Binder substitutions against a Sphingobacterium DUF4142 protein

The target, a DUF4142 domain-containing protein from Sphingobacterium: MKRYLKYCFAVLGTVILFLPRISAQEANRDQEFLTKAVSSNQFEIALGTQALKQSENEEIKRYGQMLINDHTKVLEELQDAALAKKLVVPNGMEENQASILESLSVLSGADFDNAFKDVAVKTHESAIVLFENAANNLSDQEFRSWAAEKVPSLRNHLEQAKSLQVKSKSDTPSHSMKEDSIETL

The starting design, a 67-residue minibinder: SDRRDDRDDREMRIARIEIALMILDIEIDKLTKNSGNDPNPEDRIQIPLLQIMKSALQKLLQRLRAD

The two are predicted to dock like this:
Amino acid sequence: MKRYLKYCFAVLGTVILFLPRISAQEANRDQEFLTKAVSSNQFEIALGTQALKQSENEEIKRYGQMLINDHTKVLEELQDAALAKKLVVPNGMEENQASILESLSVLSGADFDNAFKDVAVKTHESAIVLFENAANNLSDQEFRSWAAEKVPSLRNHLEQAKSLQVKSKSDTPSHSMKEDSIETL
Amino acid sequence: SDRRDDRDDREMRIARIEIALMILDIEIDKLTKNSGNDPNPEDRIQIPLLQIMKSALQKLLQRLRAD
């Protein structure tokens, strides 16, 4: 009989230990998103600028202008959000992004247009993953809603990148768009 | 124009491509090591992107050296 009373003790503090860790982790997520999103938009603006300078393909140039216009607007909104939420805006691009832009800068003609298309496709796939994750996981509800709003535009940019008509590298227009130009170097 | 000027321009372009390839290899190596220690999804997307650029530059370099 008395042994049962020795095992009756209050369960203490289990709820209290939960709250502080969530708050610190949430603050880190919003800053991480902002940092990556600013860098991503700065890269897309620079990518579009290279299209205007280096491509003679009018479709590529129009796509590049769209990148500049749309990603400049998103970058401005991110900067406003950072100010309002007391987040740090990163200074400059990531090293791998700068390396891609330098690599594109030494290309011309079909080599540039093909690499530009591949880069635009991959970077928009990456941006969609980033913004979809943000839409579901950021701590700030307004920031989640804002990120969700950008996903349709990013998908449209991706589909337009995939649809870009680029010439094969040493291809001639006389018969076909064959890939034997790589082998005839 | 002078034939020497054309050769100098070609040699400068080759040197720029060689430097760009070296930098791409450094960045790929950094991300590969970080991916092994940190399962960052962005690193998984960035490595293929750098490899696309490396392939494009290697093909151009091969054509320029064959001239």

The site is mostly helical. On the target, I100, L104, V106, A115, V119 and the loop residue L107 offer nonpolar surface. Among and around them lie polar residues such as N96, S99, S103 and S126, and charged ones such as K36, E94, E95, E102, D111 and K122. The binder meets this surface with two helices. Its first lies along the target stretch from E95 to just beyond V106, while its second runs from target K36, across I100 and V119, to L107 and D111.

Every structure and binding outcome described here is inferred by computation, and none has been observed experimentally. Each round makes one or more substitutions in the binder and compares the result with the reference, meaning the best design so far. The starting design is the first reference.

Round 1. E27Y replaces a glutamate on the binder's first helix that rests against target E95 and N96, close to the like charge of E95. The modelled interface deteriorates, and the substitution is dropped. The variant has no reliable pose, so its contacts cannot be read. Removing a repulsion sounds attractive, but a large aromatic ring may fit poorly against this polar edge of the site.

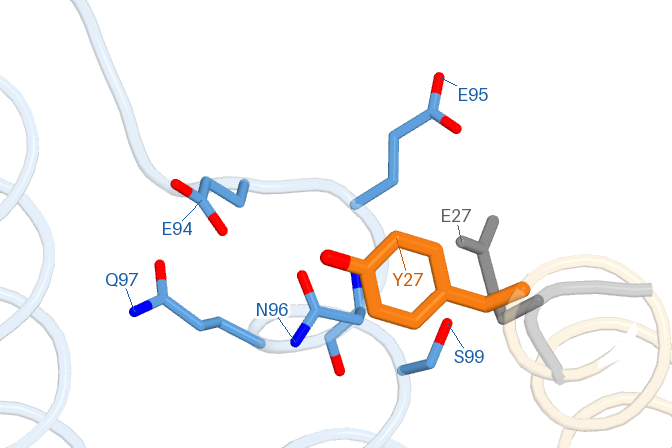
E27Y laid onto the reference pose near target E95, N96 and S99, with the old side chain in gray, the new one in orange and target residues in blue. These views use one predicted model apiece and draw its polar contacts as dashes; the text follows the consensus of the predictions, so the two can differ.

Round 2. R13Y/L49F/L57H/L60H touches both helices. Binder R13 hydrogen-bonds to target S108, and L49 sits among target I100, V119, K122 and T123. Binder L57 lies against target S103 and L107, and L60 also meets L107. Together the substitutions make the modelled interface deteriorate, and none is kept. No dependable placement emerges. Phenylalanine could crowd the space at 49, and the histidines bring polarity to a leucine contact, but the cause cannot be singled out.

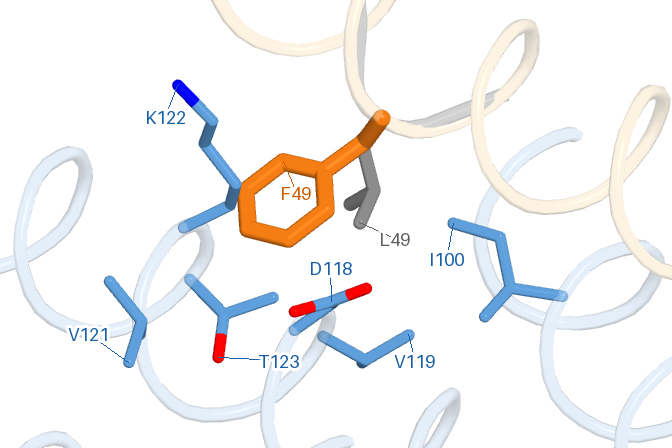
L49F laid onto the reference pose, with target I100, V119, K122 and T123.

Round 3. L57E changes only the second-helix leucine that contacts target S103 and L107. The result is a deterioration of the modelled interface, so leucine stays. The binder's position becomes uncertain. A plausible reason is that a carboxylate pays to shed its water beside target L107 and gets no favorable packing in return.

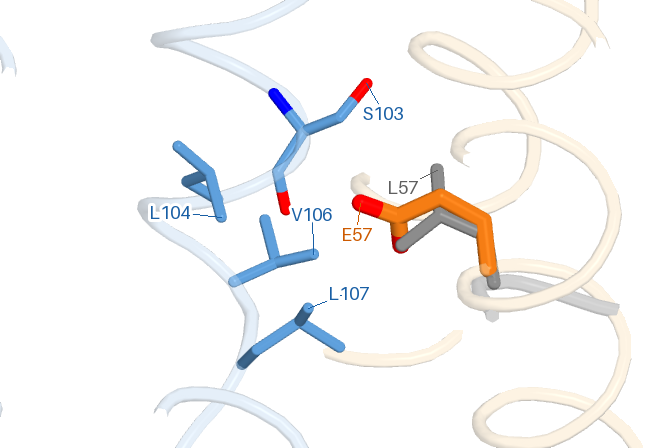
L57E laid onto the reference pose beside target S103, L104, V106 and L107.

Round 4. In I23M/E27F/L60I/R63N, binder I23 only grazes target S99, and E27 lies by target E95 and N96. On the second helix, L60 meets target L107 and R63 forms a salt bridge with target D111. The modelled interface deteriorates, leaving the reference as it was. The prediction does not settle on a pose. An aromatic at 27 echoes round 1, and asparagine cannot supply the charge that pairs with D111, though any of the substitutions could contribute.

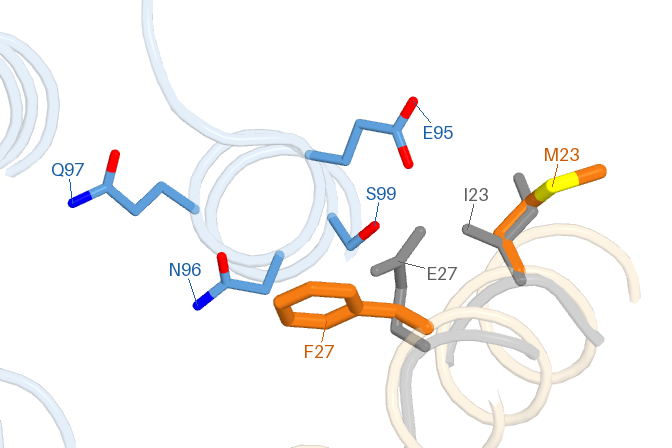
E27F and I23M laid onto the reference pose, with target E95, N96, Q97 and S99.

Round 5. Q46H/L49I alters neighboring turns of the second helix, where Q46 hydrogen-bonds to target N96 and L49 nestles among target I100, V119, K122 and T123. The modelled interface improves, and this variant becomes the reference. H46 lies against N96, and I49 keeps the same partners as leucine, while binder I17 loses its contact with target V106. Isoleucine preserves size and hydrophobicity but branches closer to the backbone, which may fit better here. The contacts offer no clear explanation, and neither substitution is tested alone.

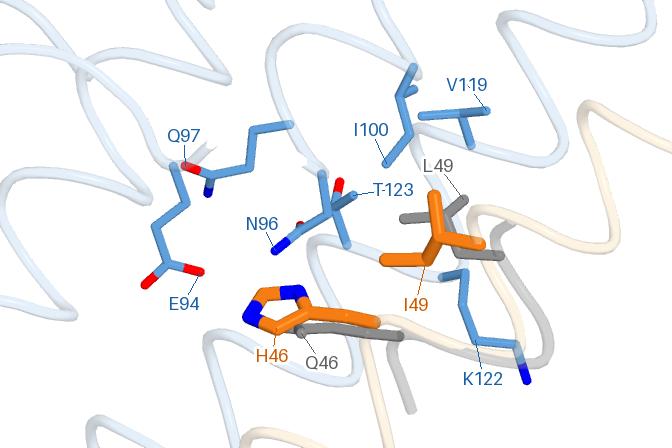
L49I and Q46H with target N96, I100, V119, K122 and T123.

Round 6. A20D/I45Y changes a first-helix alanine that just brushes target S103 and a second-helix isoleucine that rests on target S126. Here the modelled interface deteriorates sharply, and both are discarded. There is no trustworthy pose to inspect. Aspartate at 20 would bring negative charge near target E102, and tyrosine may be too large at 45, so either or both could be responsible.

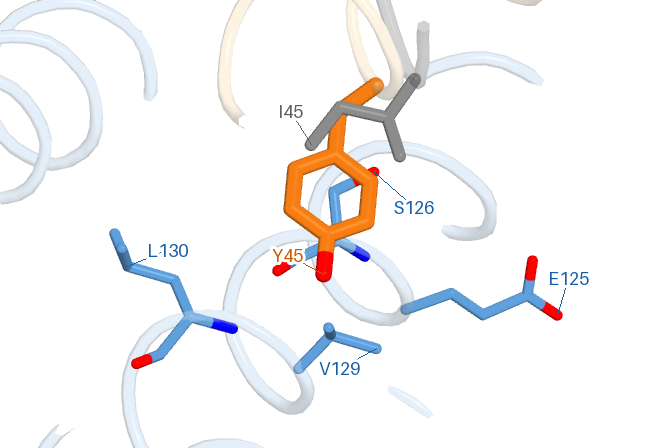
I45Y laid onto the reference pose near target E125, S126, V129 and L130.

Round 7. E42Y replaces a second-helix glutamate that lies against target K36 and forms a salt bridge with it. The modelled interface improves, and Y42 joins the reference. The tyrosine still contacts K36 and also reaches target S126 and L130. An aromatic ring can lie along the hydrocarbon part of a lysine while covering a nearby leucine. That broader packing probably outweighs the lost salt bridge, since charge pairs at a protein surface compete with water and often contribute little.

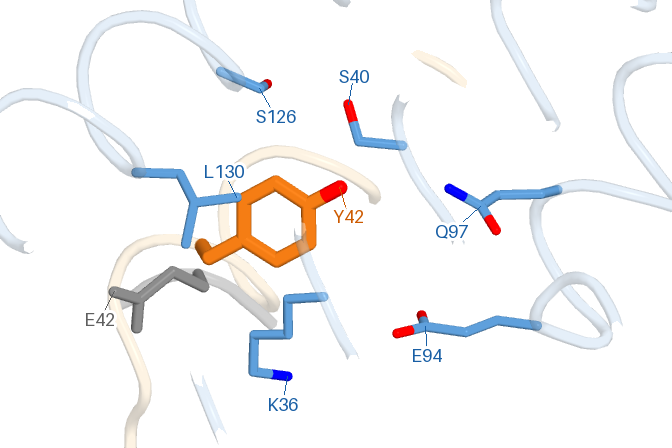
E42Y with target K36, S126 and L130 among the surrounding residues.

Round 8. K59H changes a second-helix lysine that has no consistent contact with the target. The modelled interface is essentially unchanged, and the reference keeps K59. The histidine makes only glancing contact with K169, in a target loop, which is presumably too little to matter.

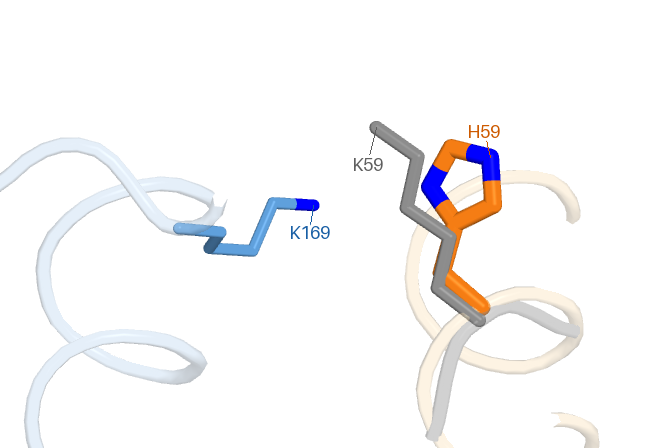
K59H and target K169.

Round 9. L50F enlarges the binder residue that sits against target N96 and I100. With it the modelled interface deteriorates, so L50 is retained. Phenylalanine reaches the same partners, but on the first helix L24 loses contact with target S99 and E27 stops packing against target E95. The ring may act as a wedge that eases the first helix away from the target. A substitution can keep its own contacts and still disturb those of its neighbors.

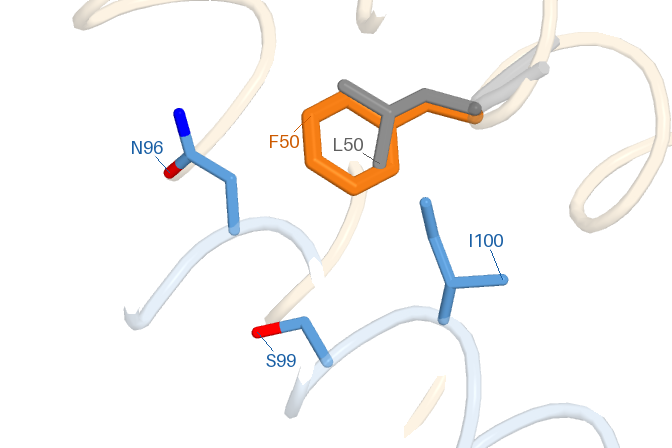
L50F beside target N96, S99 and I100.

Round 10. Y42I/L57V puts smaller, branched side chains at two second-helix positions. Binder Y42 covers target K36, S126 and L130, while L57 meets target S103 and L107. A large deterioration of the modelled interface follows, and the reference stands. The variant cannot be placed with confidence. Both replacements have less reach and favor helices less than leucine does, so packing may suffer toward both ends of this helix, although their effects cannot be separated.

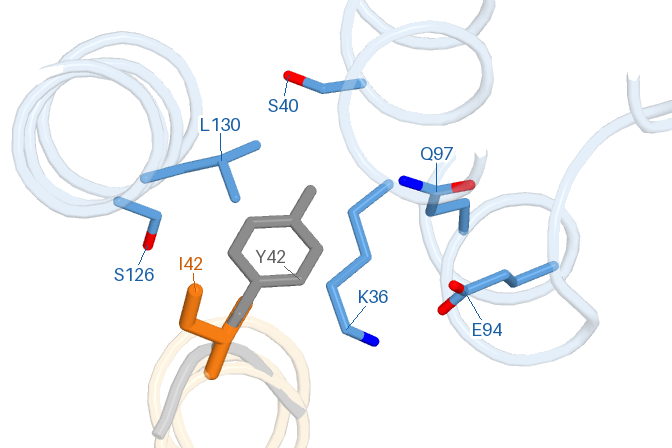
Y42I with target K36, E94, S126 and L130.

Round 11. Y42L/L50V/M53E/R63K spans the second helix. Binder Y42 contacts target K36, S126 and L130, L50 contacts target N96 and I100, and R63 pairs with target D111. Binder M53 lies in the middle, among target I100, S103, L104, A115 and V119. The modelled interface deteriorates severely, and nothing is carried forward. No convincing pose remains. Burying a glutamate in the largely nonpolar surroundings of M53 is the most obvious suspect, but the smaller residues at 42 and 50 and the lysine at 63 could also play a part.

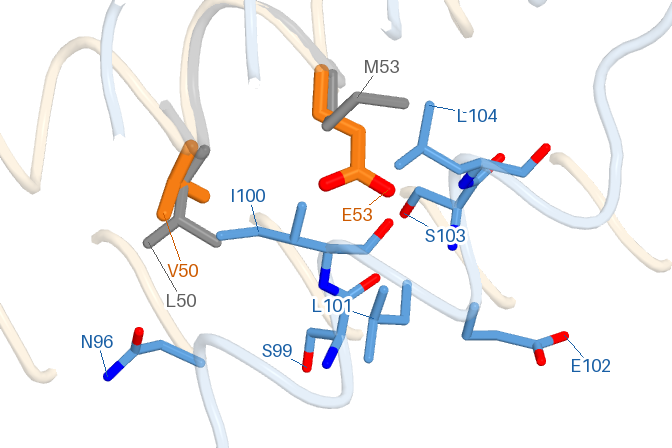
M53E and L50V laid onto the reference pose near target N96, I100, S103 and L104.

Round 12. A20L lengthens the first-helix alanine that has only marginal contact with target S103. This time the modelled interface improves, making the variant the new reference. L20 packs against target E102 and V106, although binder L57 loses touch with target L107. Leucine probably fills space that alanine leaves open, covering the valine and the nonpolar stem of the glutamate. This fits the idea that aspartate is unsuitable here, without proving that it causes the outcome of round 6.

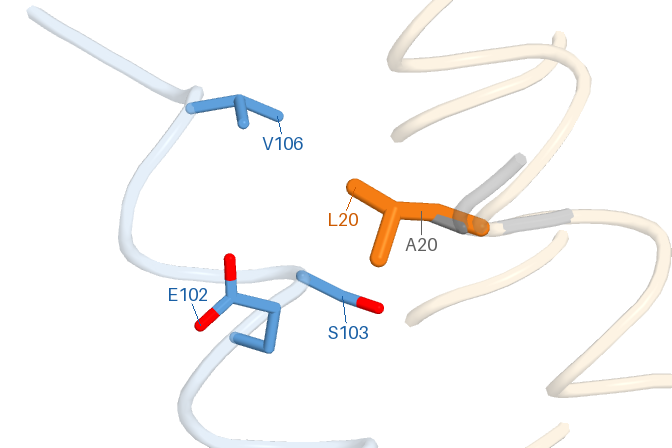
A20L with target E102, S103 and V106.

Round 13. E27Q swaps acid for amide at the binder position that touches target E95 and N96. The modelled interface holds about level, so the reference keeps E27. Glutamine stays against N96, removes the like-charge pairing with E95 and hydrogen-bonds to target S99. However, binder K30 loses its salt bridge to E95, and the gains and loss may roughly cancel.

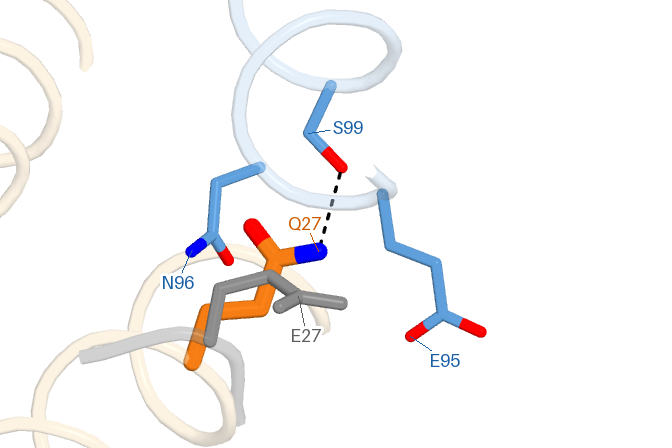
E27Q with target E95, N96 and S99.

Round 14. I26R/E27Q/H46D/K59H combines two previously tested substitutions with two new ones. Binder I26 and K59 have no persistent target contacts, E27 lies by target E95 and N96, and H46 now both touches and hydrogen-bonds to target N96. The modelled interface improves, and all four enter the reference. D46 keeps both interactions with N96 and adds a salt bridge to target K36, despite sitting near the like charge of target E94. Q27 again bonds to target S99, H59 skims target K169, and R26 makes no lasting contact. Elsewhere, binder I52 gains contact with target V119, binder D43 is no longer close to target E94, and binder K30 loses its bridge to target E95. Because E27Q and K59H each changed little alone, D46 is a reasonable candidate for the gain, giving K36 an acidic partner again. It is never isolated, however, so the credit belongs to the combination.

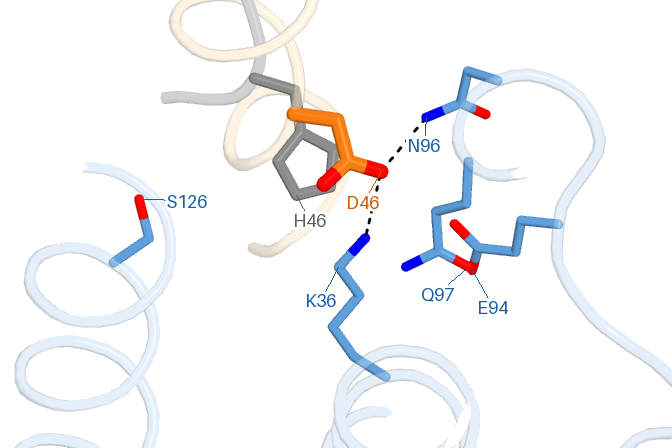
H46D with target K36, E94 and N96.

Round 15. R16Q/Y42K changes one residue on each helix. Binder R16 hydrogen-bonds to target S105 and lies against V106, while Y42 now packs against target E32, K36 and L130. The modelled interface deteriorates markedly, and both substitutions are set aside. Q16 keeps the V106 contact but loses the hydrogen bond. K42 still touches K36 and forms a salt bridge with target E94, but gives up E32 and L130, and binder I52 loses target V119. As in round 7, a salt bridge at 42 seems a poor substitute for aromatic packing, though the change at 16 may share the cost.

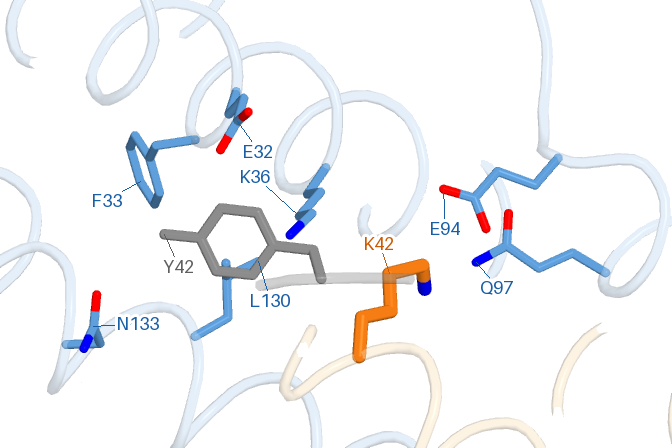
Y42K with target E32, K36, E94 and L130.

Round 16. K33T replaces a lysine on the binder's first helix that makes no regular contact with the target. There is no appreciable change in the modelled interface, and K33 stays. Threonine does not engage the target either, which likely explains the indifference.

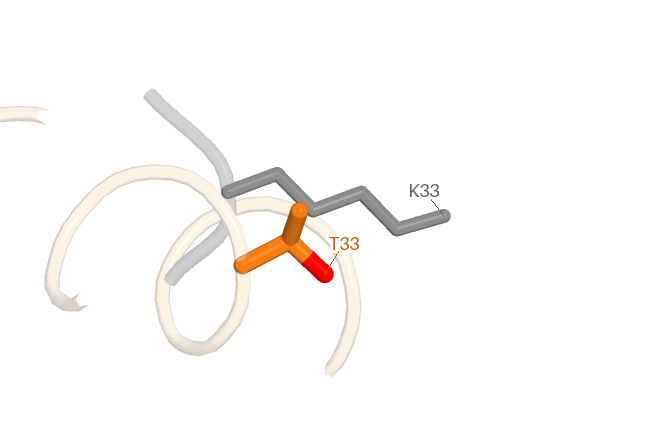
K33T on the binder, with no target residue close enough to be drawn.

The best design overall is the reference established in round 14: SDRRDDRDDREMRIARIEILLMILDRQIDKLTKNSGNDPNPYDRIDIPILQIMKSALQHLLQRLRAD

Relative to the start, it carries A20L/I26R/E27Q/E42Y/Q46D/L49I/K59H. Its modelled interface is greatly improved, and its pose is predicted with confidence.

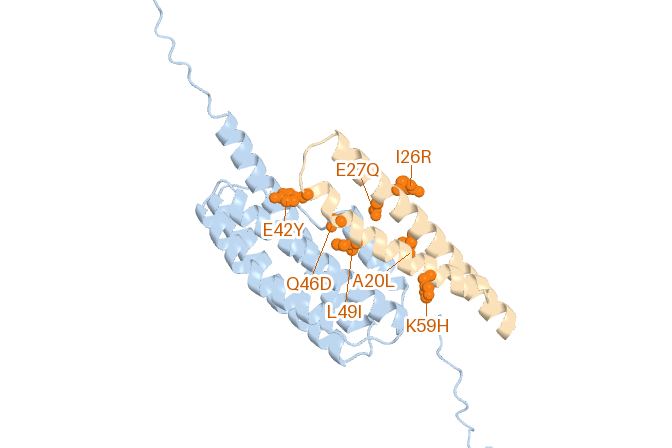
The whole final complex, with the target in pale blue, the binder in pale orange and side chains that differ from the start as orange spheres.

Against this target, the predictions favor a second helix with an aliphatic center. Binder I49, L50, I52 and M53 cover the surface around target I100, L104 and V119, with L57 against target S103 and L60 against target L107. The clearest single gains come from extending packing outward, with tyrosine at binder 42 over target K36 and L130, and leucine at binder 20 against target E102 and V106.

Around that center, the favored design uses polar side chains with specific partners: binder R16 with target S105, Q27 with target S99, D46 with target K36 and N96, and R63 with target D111. The evidence for these is weaker, since Q27 is neutral alone and the others change only in combinations. Binder positions 33 and 59 make little difference with the residues tried.

The predictions argue against tyrosine at binder 27, phenylalanine at 50 and glutamate at 57, each unfavorable by itself. Combined substitutions also suggest caution with acids at 20 or 53, aromatics at 45 or 49, and isoleucine, leucine or lysine in place of Y42.